# Reshaping an antibody interface against a Thalassobacter glyoxalase

Target glyoxalase sequence: MTFIPGTILWTELMTSDPHAAAAYYNRTAGWTVEEVDMGTGPYHVARIGDTMVAGIMGMPEGMEDVEPYWLSYIGVQDVDATAAEAEAAGATIIQPPFEVQGVGRMTILKDPFGAQIAYMTPSG

Starting antibody Fv: VH: EVQLQQSGPELVKPGASVKISCKASGYTSEYYSMHWVKQSHGKSLEWVGYTHVYNGKTGYNQKFKSKATLTLDNSSRTAYMELRSLTSEDSAVYYCVRLVTYIWAYGMEYWGQGTTLTVSS VL: DIKMTQSPSSMYASLGERVTITCKASQGIDNYLSWFQQKPGKSPKTLIYRTFQLLDGVPSRFSGSGSGQDYSLTISSLEYEDMGIYYCLQYDEKPLTFGAGTKLELK

In silico complex, binder last:
């Protein structure tokens, strides 16, 4: 996959009601939403025309009462190197780098300012 | 290498209680549950139960509901399993298992080194 | 409870051979299946989760396949370090349930 390093490649909403969220963003942003099976249970891909713009999914197990939130993915050439550099710069590792077959390699961090952010290296 | 550190082996008398600890190190995360697994001499594995890290929600295998109490100290990132009214049938190796609940890594498992419990007759 | 039927219970294989171990669930488990290896006296080491996903550090000779009720672990070319006992685990429904294990021995 070709991408511009440092750009946000993906964002996804964790919410208690993905179906209602899909309808809301259809009305407010024109998103058409398709439920897909990523081998992970229901994942909702939002589109404008042929362009995928965001994901929508349910809250992780055990977190059903947490406030809904967005998680953005910054594209980088080497997520392992980025995670190490980010940690040296004061970030906290939430989920160390791991591979998702067919998607890419990812990590989840809390930056030094308290914000949760992900990095990814897309698979080719 | 080991990301989960369990408390050391226990030799106890029948009727006693024991509390086994499992400390997670390296990062803070709301995206996992801590599970407990019993492995008996016949190599059989049995799931005891779990605790979600975020809210402390606990679930039990019915077989262990009267035997085990699972708790979590989130400030120390330490999960505990208390086993009570011990008998020789409780002698086993007990593992904590961190199961990631983040959707893209759901089911990624990390095992503790195990805690051997011997209940002397 | 979901019953996991693992086969074979033991097997002998030569270095370089292709090895396949299977697990059958008593109902569909939507790919929520992991494979782990345990060597004598050691704690388990997960190789694969969600049917297909290798953990970091697991050699590429390991692969998983399957869907629905039927799942397999394949070692494409057996190495000496692959000896041990292999288990499957389903985590679709609680209680989590395990296969009985497959002891893999060098021929």
């Amino acid at each position: 996959m070709t991408f511009i390093p440092g750009t946000i490649l993906w964002t996804e909403l964790m919410t208690s009601d993905p179906h209602a969220a899909a309808a809301y963003y259809n009305r407010t942003a024109g998103w058409t939403v398709e439920e897909v099976d990523m081998g992970t249970g229901p994942y909702h891909v939002a589109r404008i025309g042929d362009t995928m713009v965001a994901g929508i999914m349910g809250m992780p197990e055990g977190m059903e009462d947490v406030e809904p939130y967005w998680l953005s993915y910054i594209g980088v050439q080497d997520v392992d190197a980025t995670a190490a550099e980010a940690e040296a710069a004061g970030a906290t590792i939430i989920q160390p780098p791991f591979e998702v077959q067919g998607v890419g390699r990812m990590t989840i961090l809390k930056d030094p300012f308290g914000a949760q952010i992900a990095y990814m290296t897309p698979s080719g | 290498e080991v990301q989960l550190q369990q408390s050391g082996p226990e030799l106890v008398k029948p009727g006693a209680s024991v509390k086994i600890s499992c400390k997670a190190s390296g990062y803070t995360s709301e995206y996992y549950s801590m599970h407990w697994v019993k492995q008996s001499h016949g190599k059989s594995l049995e799931w005891v139960g779990y605790t979600h890290v975020y809210n402390g929600k606990t679930g039990y295998n019915q077989k262990f509901k009267s035997k085990a109490t699972l708790t979590l100290d989130n400030s120390s990132r330490t999960a505990y399993m208390e086993l009570r009214s011990l008998t020789s049938e409780d002698s086993a190796v007990y593992y904590c298992v961190r199961l990631v609940t983040y959707i893209w890594a759901y089911g990624m498992e990390y095992w503790g080194q195990g805690t051997t419990l011997t209940v002397s007759s | 409870d979901i019953k996991m039927t693992q086969s074979p219970s033991s097997m002998y294989a030569s270095l370089g051979e292709r090895v396949t171990i299977t697990c059958k669930a008593s109902q569909g488990i939507d790919n929520y299946l992991s494979w782990f290896q345990q060597k004598p006296g050691k704690s388990p080491k997960t190789l694969i989760y969600r049917t297909f996903q290798l953990l970091d550090g697991v050699p590429s000779r390991f692969s998983g396949s399957g869907s629905g009720q039927d799942y397999s672990l394949t070692i494409s070319s057996l190495e000496y370090e692959d000896m041990g006992i292999y288990y499957c685990l389903q985590y679709d429904e609680k209680p989590l349930t395990f296969g009985a294990g497959t002891k893999l021995e060098l021929k």

The site combines strands and loops. The target's strands present hydrophobic side chains, including Met57, Ile94, Phe98 and Met106, alongside the charged Glu12 and Arg105. Its loops contribute the stretch from Met38 to Gly41 and an acidic segment carrying Glu61 and Asp65. Residues are numbered sequentially along each chain.

All structures here are predicted, and every outcome is computed from them rather than measured. Each variant is built on and compared with the current lead, initially the starting antibody.

## 1. Heavy-chain Trp104→Phe

Trp104, in CDR-H3, hydrogen-bonds to target Glu12 and nestles among target Met38, Tyr43, Phe98, Val100 and Met106. What does a smaller aromatic ring do here?

Result: The modelled interaction gets weaker, and the lead stands. No reliable pose emerges, but phenylalanine lacks tryptophan's breadth and its ring NH, either of which may matter.

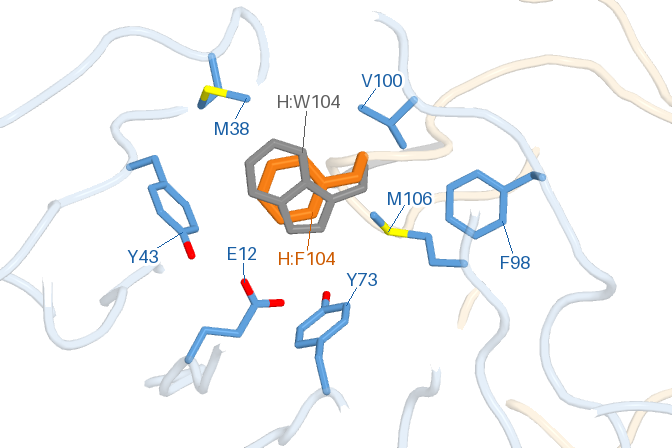
Heavy-chain Trp104→Phe, with the old side chain gray, the new one orange, and target residues including Glu12, Tyr43 and Phe98 blue. These views use one predicted model apiece and draw its polar contacts as dashes; the description keeps to bonds found in a majority of the models.

## 2. Heavy-chain Tyr31→His

Tyr31, in CDR-H1, rests against target Met63 and Ile94. How does histidine fare in its place?

Result: The variant is inferior by the score and is dropped. Its placement is uncertain, though a smaller, more polar ring plausibly covers these hydrophobic partners less well.

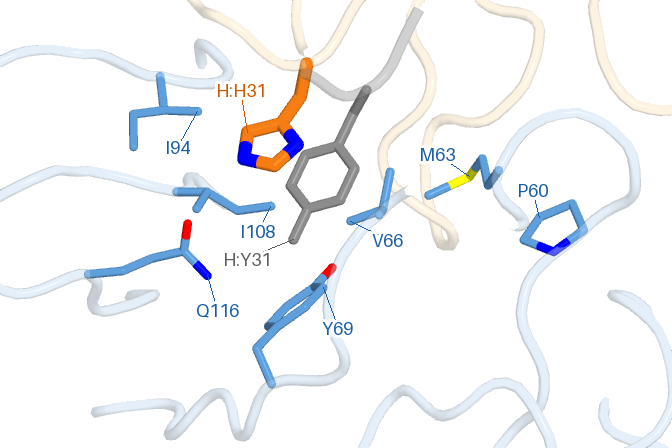
Heavy-chain Tyr31→His, with target Met63, Tyr69 and Ile94.

## 3. Heavy-chain Arg98→Leu / light-chain Asp56→Phe

Heavy-chain Arg98, in CDR-H3, only grazes target Ile94, while light-chain Asp56, in CDR-L2, forms a salt bridge with target Arg105. What happens when both become hydrophobic?

Result: Predicted binding is weaker, so both charges stay. The new contacts cannot be trusted. Losing the salt bridge is a possible cause, but the heavy-chain substitution could also contribute.

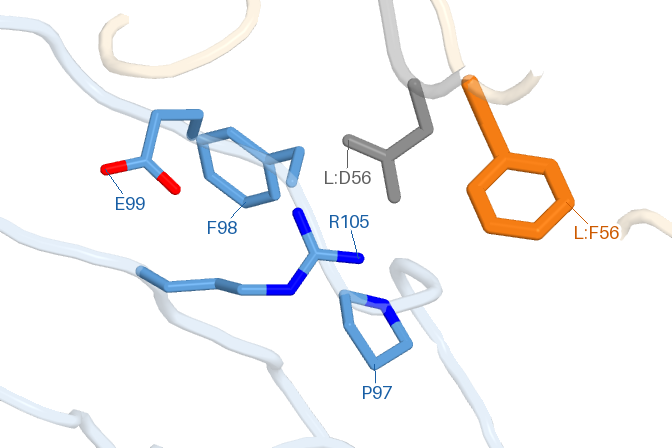
Light-chain Asp56→Phe, with target Glu99 and Arg105.

## 4. Heavy-chain Trp104→Phe / light-chain Phe52→Leu

Heavy-chain Trp104, the partner of target Glu12 and Phe98, again becomes phenylalanine. Light-chain Phe52, in CDR-L2, just brushes target Gln101. What does adding leucine there do?

Result: This pair is inferior by the score and is discarded. There is no dependable pose. Since Trp104→Phe is unfavorable alone, the outcome says little about the leucine.

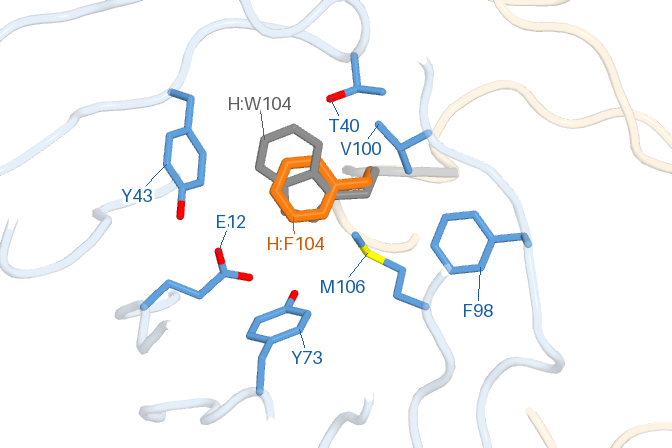
Heavy-chain Trp104→Phe, with target Glu12, Phe98 and Met106.

## 5. Heavy-chain Ile103→His

Ile103, in CDR-H3, lies against target Met57. How does a polar ring compare with this branched hydrocarbon?

Result: The modelled interaction gets stronger, making this the current lead. His103 keeps the contact with target Met57, reaches target Met14 and hydrogen-bonds to target Glu12. Heavy-chain Ala105 also gains contact with target Gln95. In this setting, histidine may help by combining packing with a polar contact.

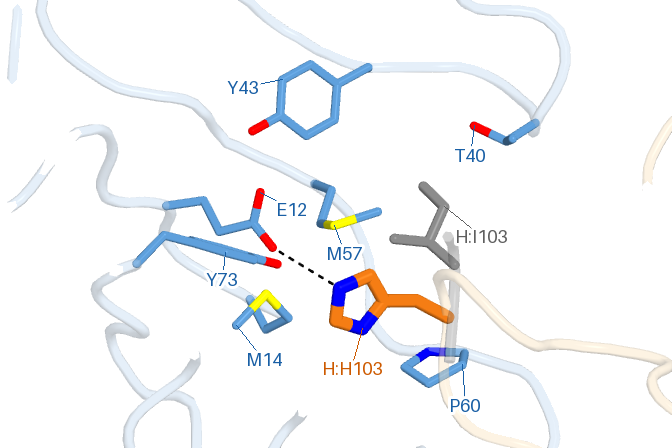
Heavy-chain Ile103→His, with target Glu12, Met14 and Met57.

## 6. Heavy-chain Tyr31→Thr / Tyr102→Arg

In the current lead, both tyrosines, from CDR-H1 and CDR-H3, touch target Met63 and Ile94. What follows from making one small and the other positively charged?

Result: The variant is predicted to bind far more weakly, and both tyrosines remain. It cannot be placed with confidence. Stripping two rings from a hydrophobic patch is a likely cost, though their shares cannot be separated.

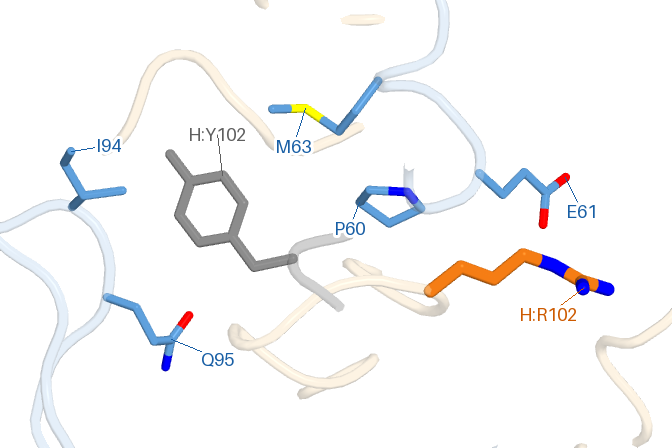
Heavy-chain Tyr102→Arg, overlaid on the earlier design's pose, with target Glu61, Met63 and Ile94.

## 7. Heavy-chain Ala105→Tyr / light-chain Asp56→Tyr

Heavy-chain Ala105, in CDR-H3, sits against target Gln95 and Phe98, and light-chain Asp56 pairs with target Arg105. What does tyrosine bring to these positions?

Result: The modelled interaction gets much weaker, leaving the lead unchanged. With no trustworthy pose, the cause is conjecture: one ring may crowd the space alanine fits, while the other cannot form aspartate's salt bridge.

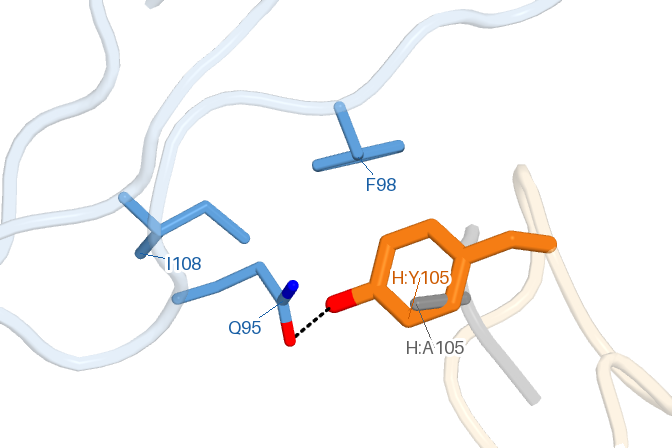
Heavy-chain Ala105→Tyr, with target Gln95, Phe98 and Ile108.

## 8. Heavy-chain His103→Trp / Trp104→Leu

Both residues hydrogen-bond to target Glu12. His103 also touches target Met14 and Met57, while Trp104 bonds to target Tyr73 and contacts target Thr40, Tyr43, Phe98, Val100 and Met106. What if the tryptophan shifts one position, leaving leucine behind?

Result: The variant is inferior by the score and is set aside. Trp103 keeps a bond to target Glu12, but Leu104 touches only target Phe98 and Met106. Reduced packing and lost hydrogen bonds at position 104 may outweigh contacts gained elsewhere with target Glu61 and Val100.

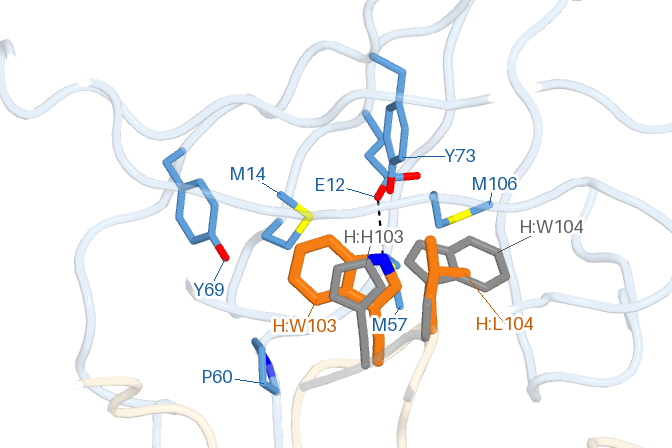
Heavy-chain His103→Trp / Trp104→Leu, with target Glu12, Met57 and Met106.

## 9. Heavy-chain His52→Phe / Tyr54→Arg

In CDR-H2, His52 touches target Gly62 and Tyr54 touches target Val66. How does this target loop receive a nonpolar ring and a positive charge?

Result: The variant is predicted to bind more tightly and becomes the current lead. Phe52 spans target Glu61 and Gly62, while Arg54 still touches target Val66 and adds a salt bridge to target Asp65. Charge pairing and broader packing could each contribute.

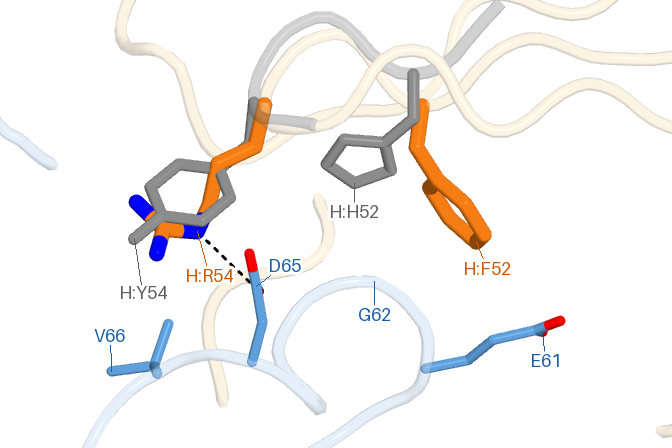
Heavy-chain His52→Phe / Tyr54→Arg, with target Glu61, Gly62, Asp65 and Val66.

## 10. Light-chain Leu54→Asn

Leu54, in CDR-L2, makes no consistent contact with the target. Does a polar amide change anything?

Result: The modelled interaction is essentially unchanged, and leucine is retained. Asparagine finds no lasting partner either, which probably explains the indifference.

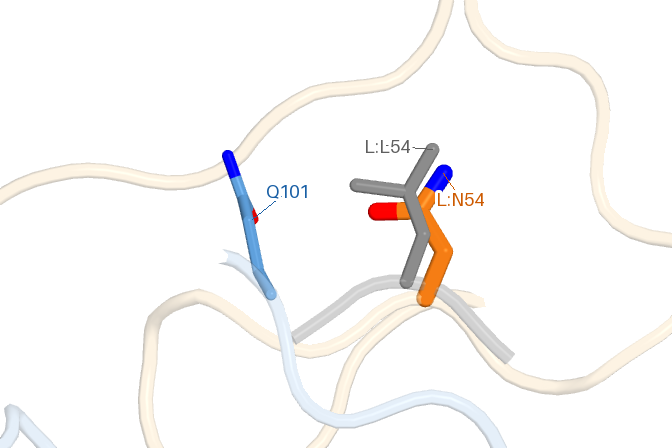
Light-chain Leu54→Asn, with target Gln101.

## 11. Heavy-chain Thr28→Asn / light-chain Phe52→Ile

Heavy-chain Thr28, in CDR-H1, has no regular target partner, and light-chain Phe52 now lies against target Gly39. What do an amide and a branched side chain do here?

Result: Superior by the score, this pair becomes the current lead. Light-chain Ile52 contacts target Gly39, Thr40 and Gln101, and light-chain Asn31 and Gln53 also reach target Thr40. Heavy-chain Asn28 merely skims target Ile93, and heavy-chain Ser29 loses its packing against target Ile94. The contacts suggest that isoleucine lets the light chain settle closer, although neither substitution is tested alone.

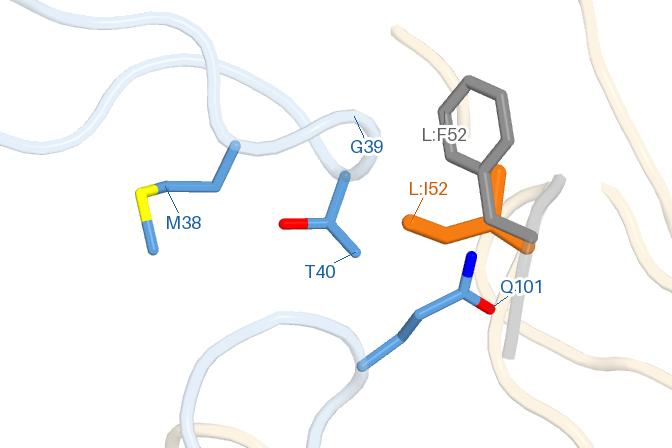
Light-chain Phe52→Ile, with target Gly39, Thr40 and Gln101.

## 12. Heavy-chain Phe52→His / light-chain Ile52→Phe

Heavy-chain Phe52 covers target Glu61 and Gly62, and light-chain Ile52 meets target Gly39, Thr40 and Gln101. What happens when both return to their starting identities?

Result: The modelled interaction gets weaker, so neither reversal is kept. Heavy-chain His52 hydrogen-bonds to the backbone of target Gly62 but loses target Glu61. Light-chain Phe52 touches only target Gly39, and light-chain Asn31 lets go of target Gly39 and Thr40. Poorer coverage of either loop could be responsible.

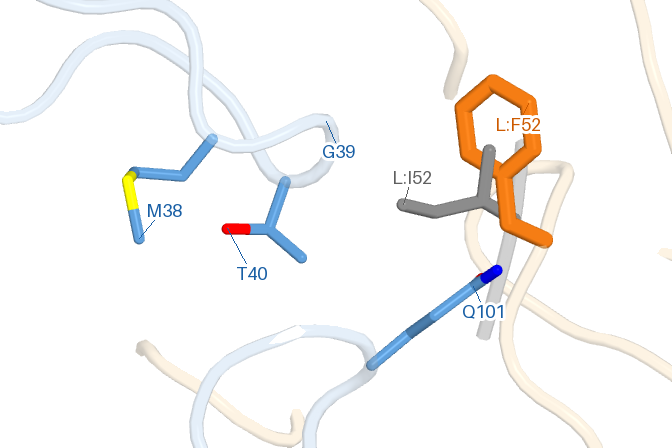
Light-chain Ile52→Phe, with target Gly39, Thr40 and Gln101.

## 13. Heavy-chain His103→Ile

His103 now touches target Met14 and hydrogen-bonds to target Tyr69. How does the original isoleucine fare in this setting?

Result: Predicted binding is about the same, and histidine stays. Ile103 lies against target Met14, Met57 and Pro60, perhaps offsetting the missing hydrogen bond. Histidine's earlier advantage seems to depend on the surrounding interface.

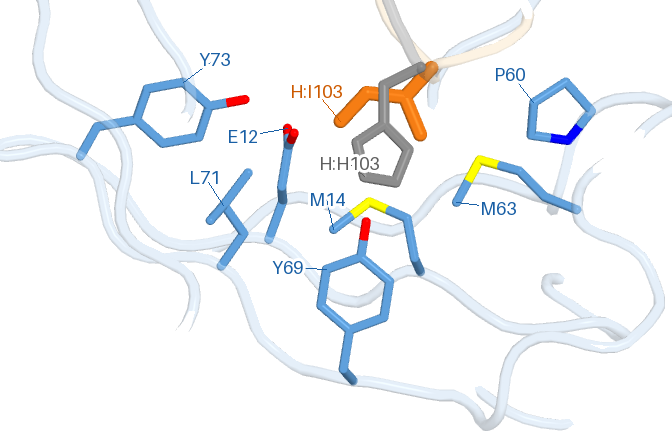
Heavy-chain His103→Ile, with target Met14, Pro60 and Tyr69.

## 14. Heavy-chain Ser29→Asn / Arg54→Ile

Ser29, in CDR-H1, hydrogen-bonds to the backbone of target Ile94, while Arg54 engages target Asp65 and Val66. What comes of enlarging the first and making the second hydrophobic?

Result: The variant is predicted to bind more weakly and is not adopted. Asn29 keeps the backbone bond and adds packing, while Ile54 retains target Val66 without the salt bridge. Heavy-chain Asn55 gains a bond to target Gly62, but heavy-chain Tyr102 loses target Met63 and Tyr69. The missing charge pair is a plausible cause, though it is not isolated.

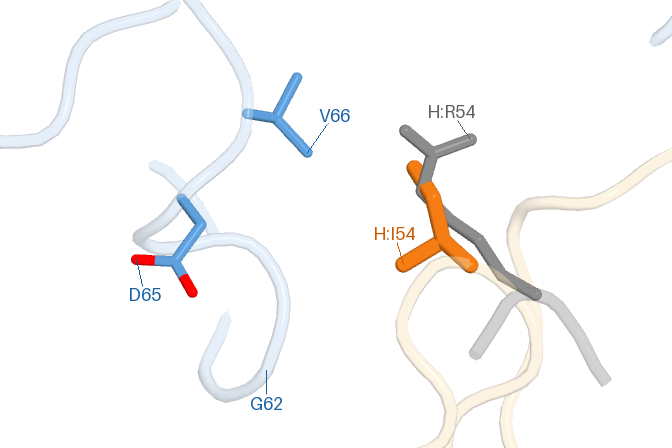
Heavy-chain Arg54→Ile, with target Gly62, Asp65 and Val66.

## What this target wants from a binder

The best design overall is variant 11: VH: EVQLQQSGPELVKPGASVKISCKASGYNSEYYSMHWVKQSHGKSLEWVGYTFVRNGKTGYNQKFKSKATLTLDNSSRTAYMELRSLTSEDSAVYYCVRLVTYHWAYGMEYWGQGTTLTVSS VL: DIKMTQSPSSMYASLGERVTITCKASQGIDNYLSWFQQKPGKSPKTLIYRTIQLLDGVPSRFSGSGSGQDYSLTISSLEYEDMGIYYCLQYDEKPLTFGAGTKLELK

It carries heavy-chain Thr28→Asn / His52→Phe / Tyr54→Arg / Ile103→His and light-chain Phe52→Ile. It is far superior to the start by the score, with moderate confidence in its predicted interface.

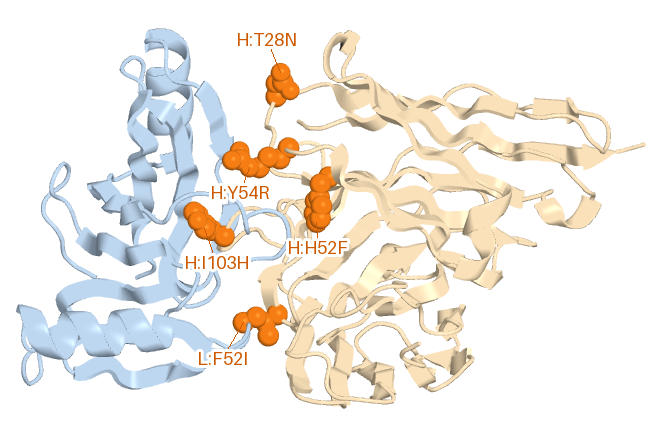
The final complex, with the target pale blue, the binder pale orange and side chains that differ from the start as orange spheres.

The predictions favor a large aromatic core: heavy-chain Trp104 linking target Glu12 to the hydrophobic surface around target Phe98, and heavy-chain Tyr31 and Tyr102 covering target Met63 and Ile94. Single substitutions support Trp104 and Tyr31 directly. Heavy-chain position 103 accepts histidine or isoleucine in the final setting.

Around this core, the evidence comes from paired substitutions and is less certain. It favors complementary charges, with heavy-chain Arg54 facing target Asp65 and light-chain Asp56 facing target Arg105. It also favors a small residue at heavy-chain 105, phenylalanine at heavy-chain 52 and isoleucine at light-chain 52. The predictions argue against shrinking the core aromatics, adding bulk beside target Gln95 and Phe98, or trading those salt bridges for uncharged side chains.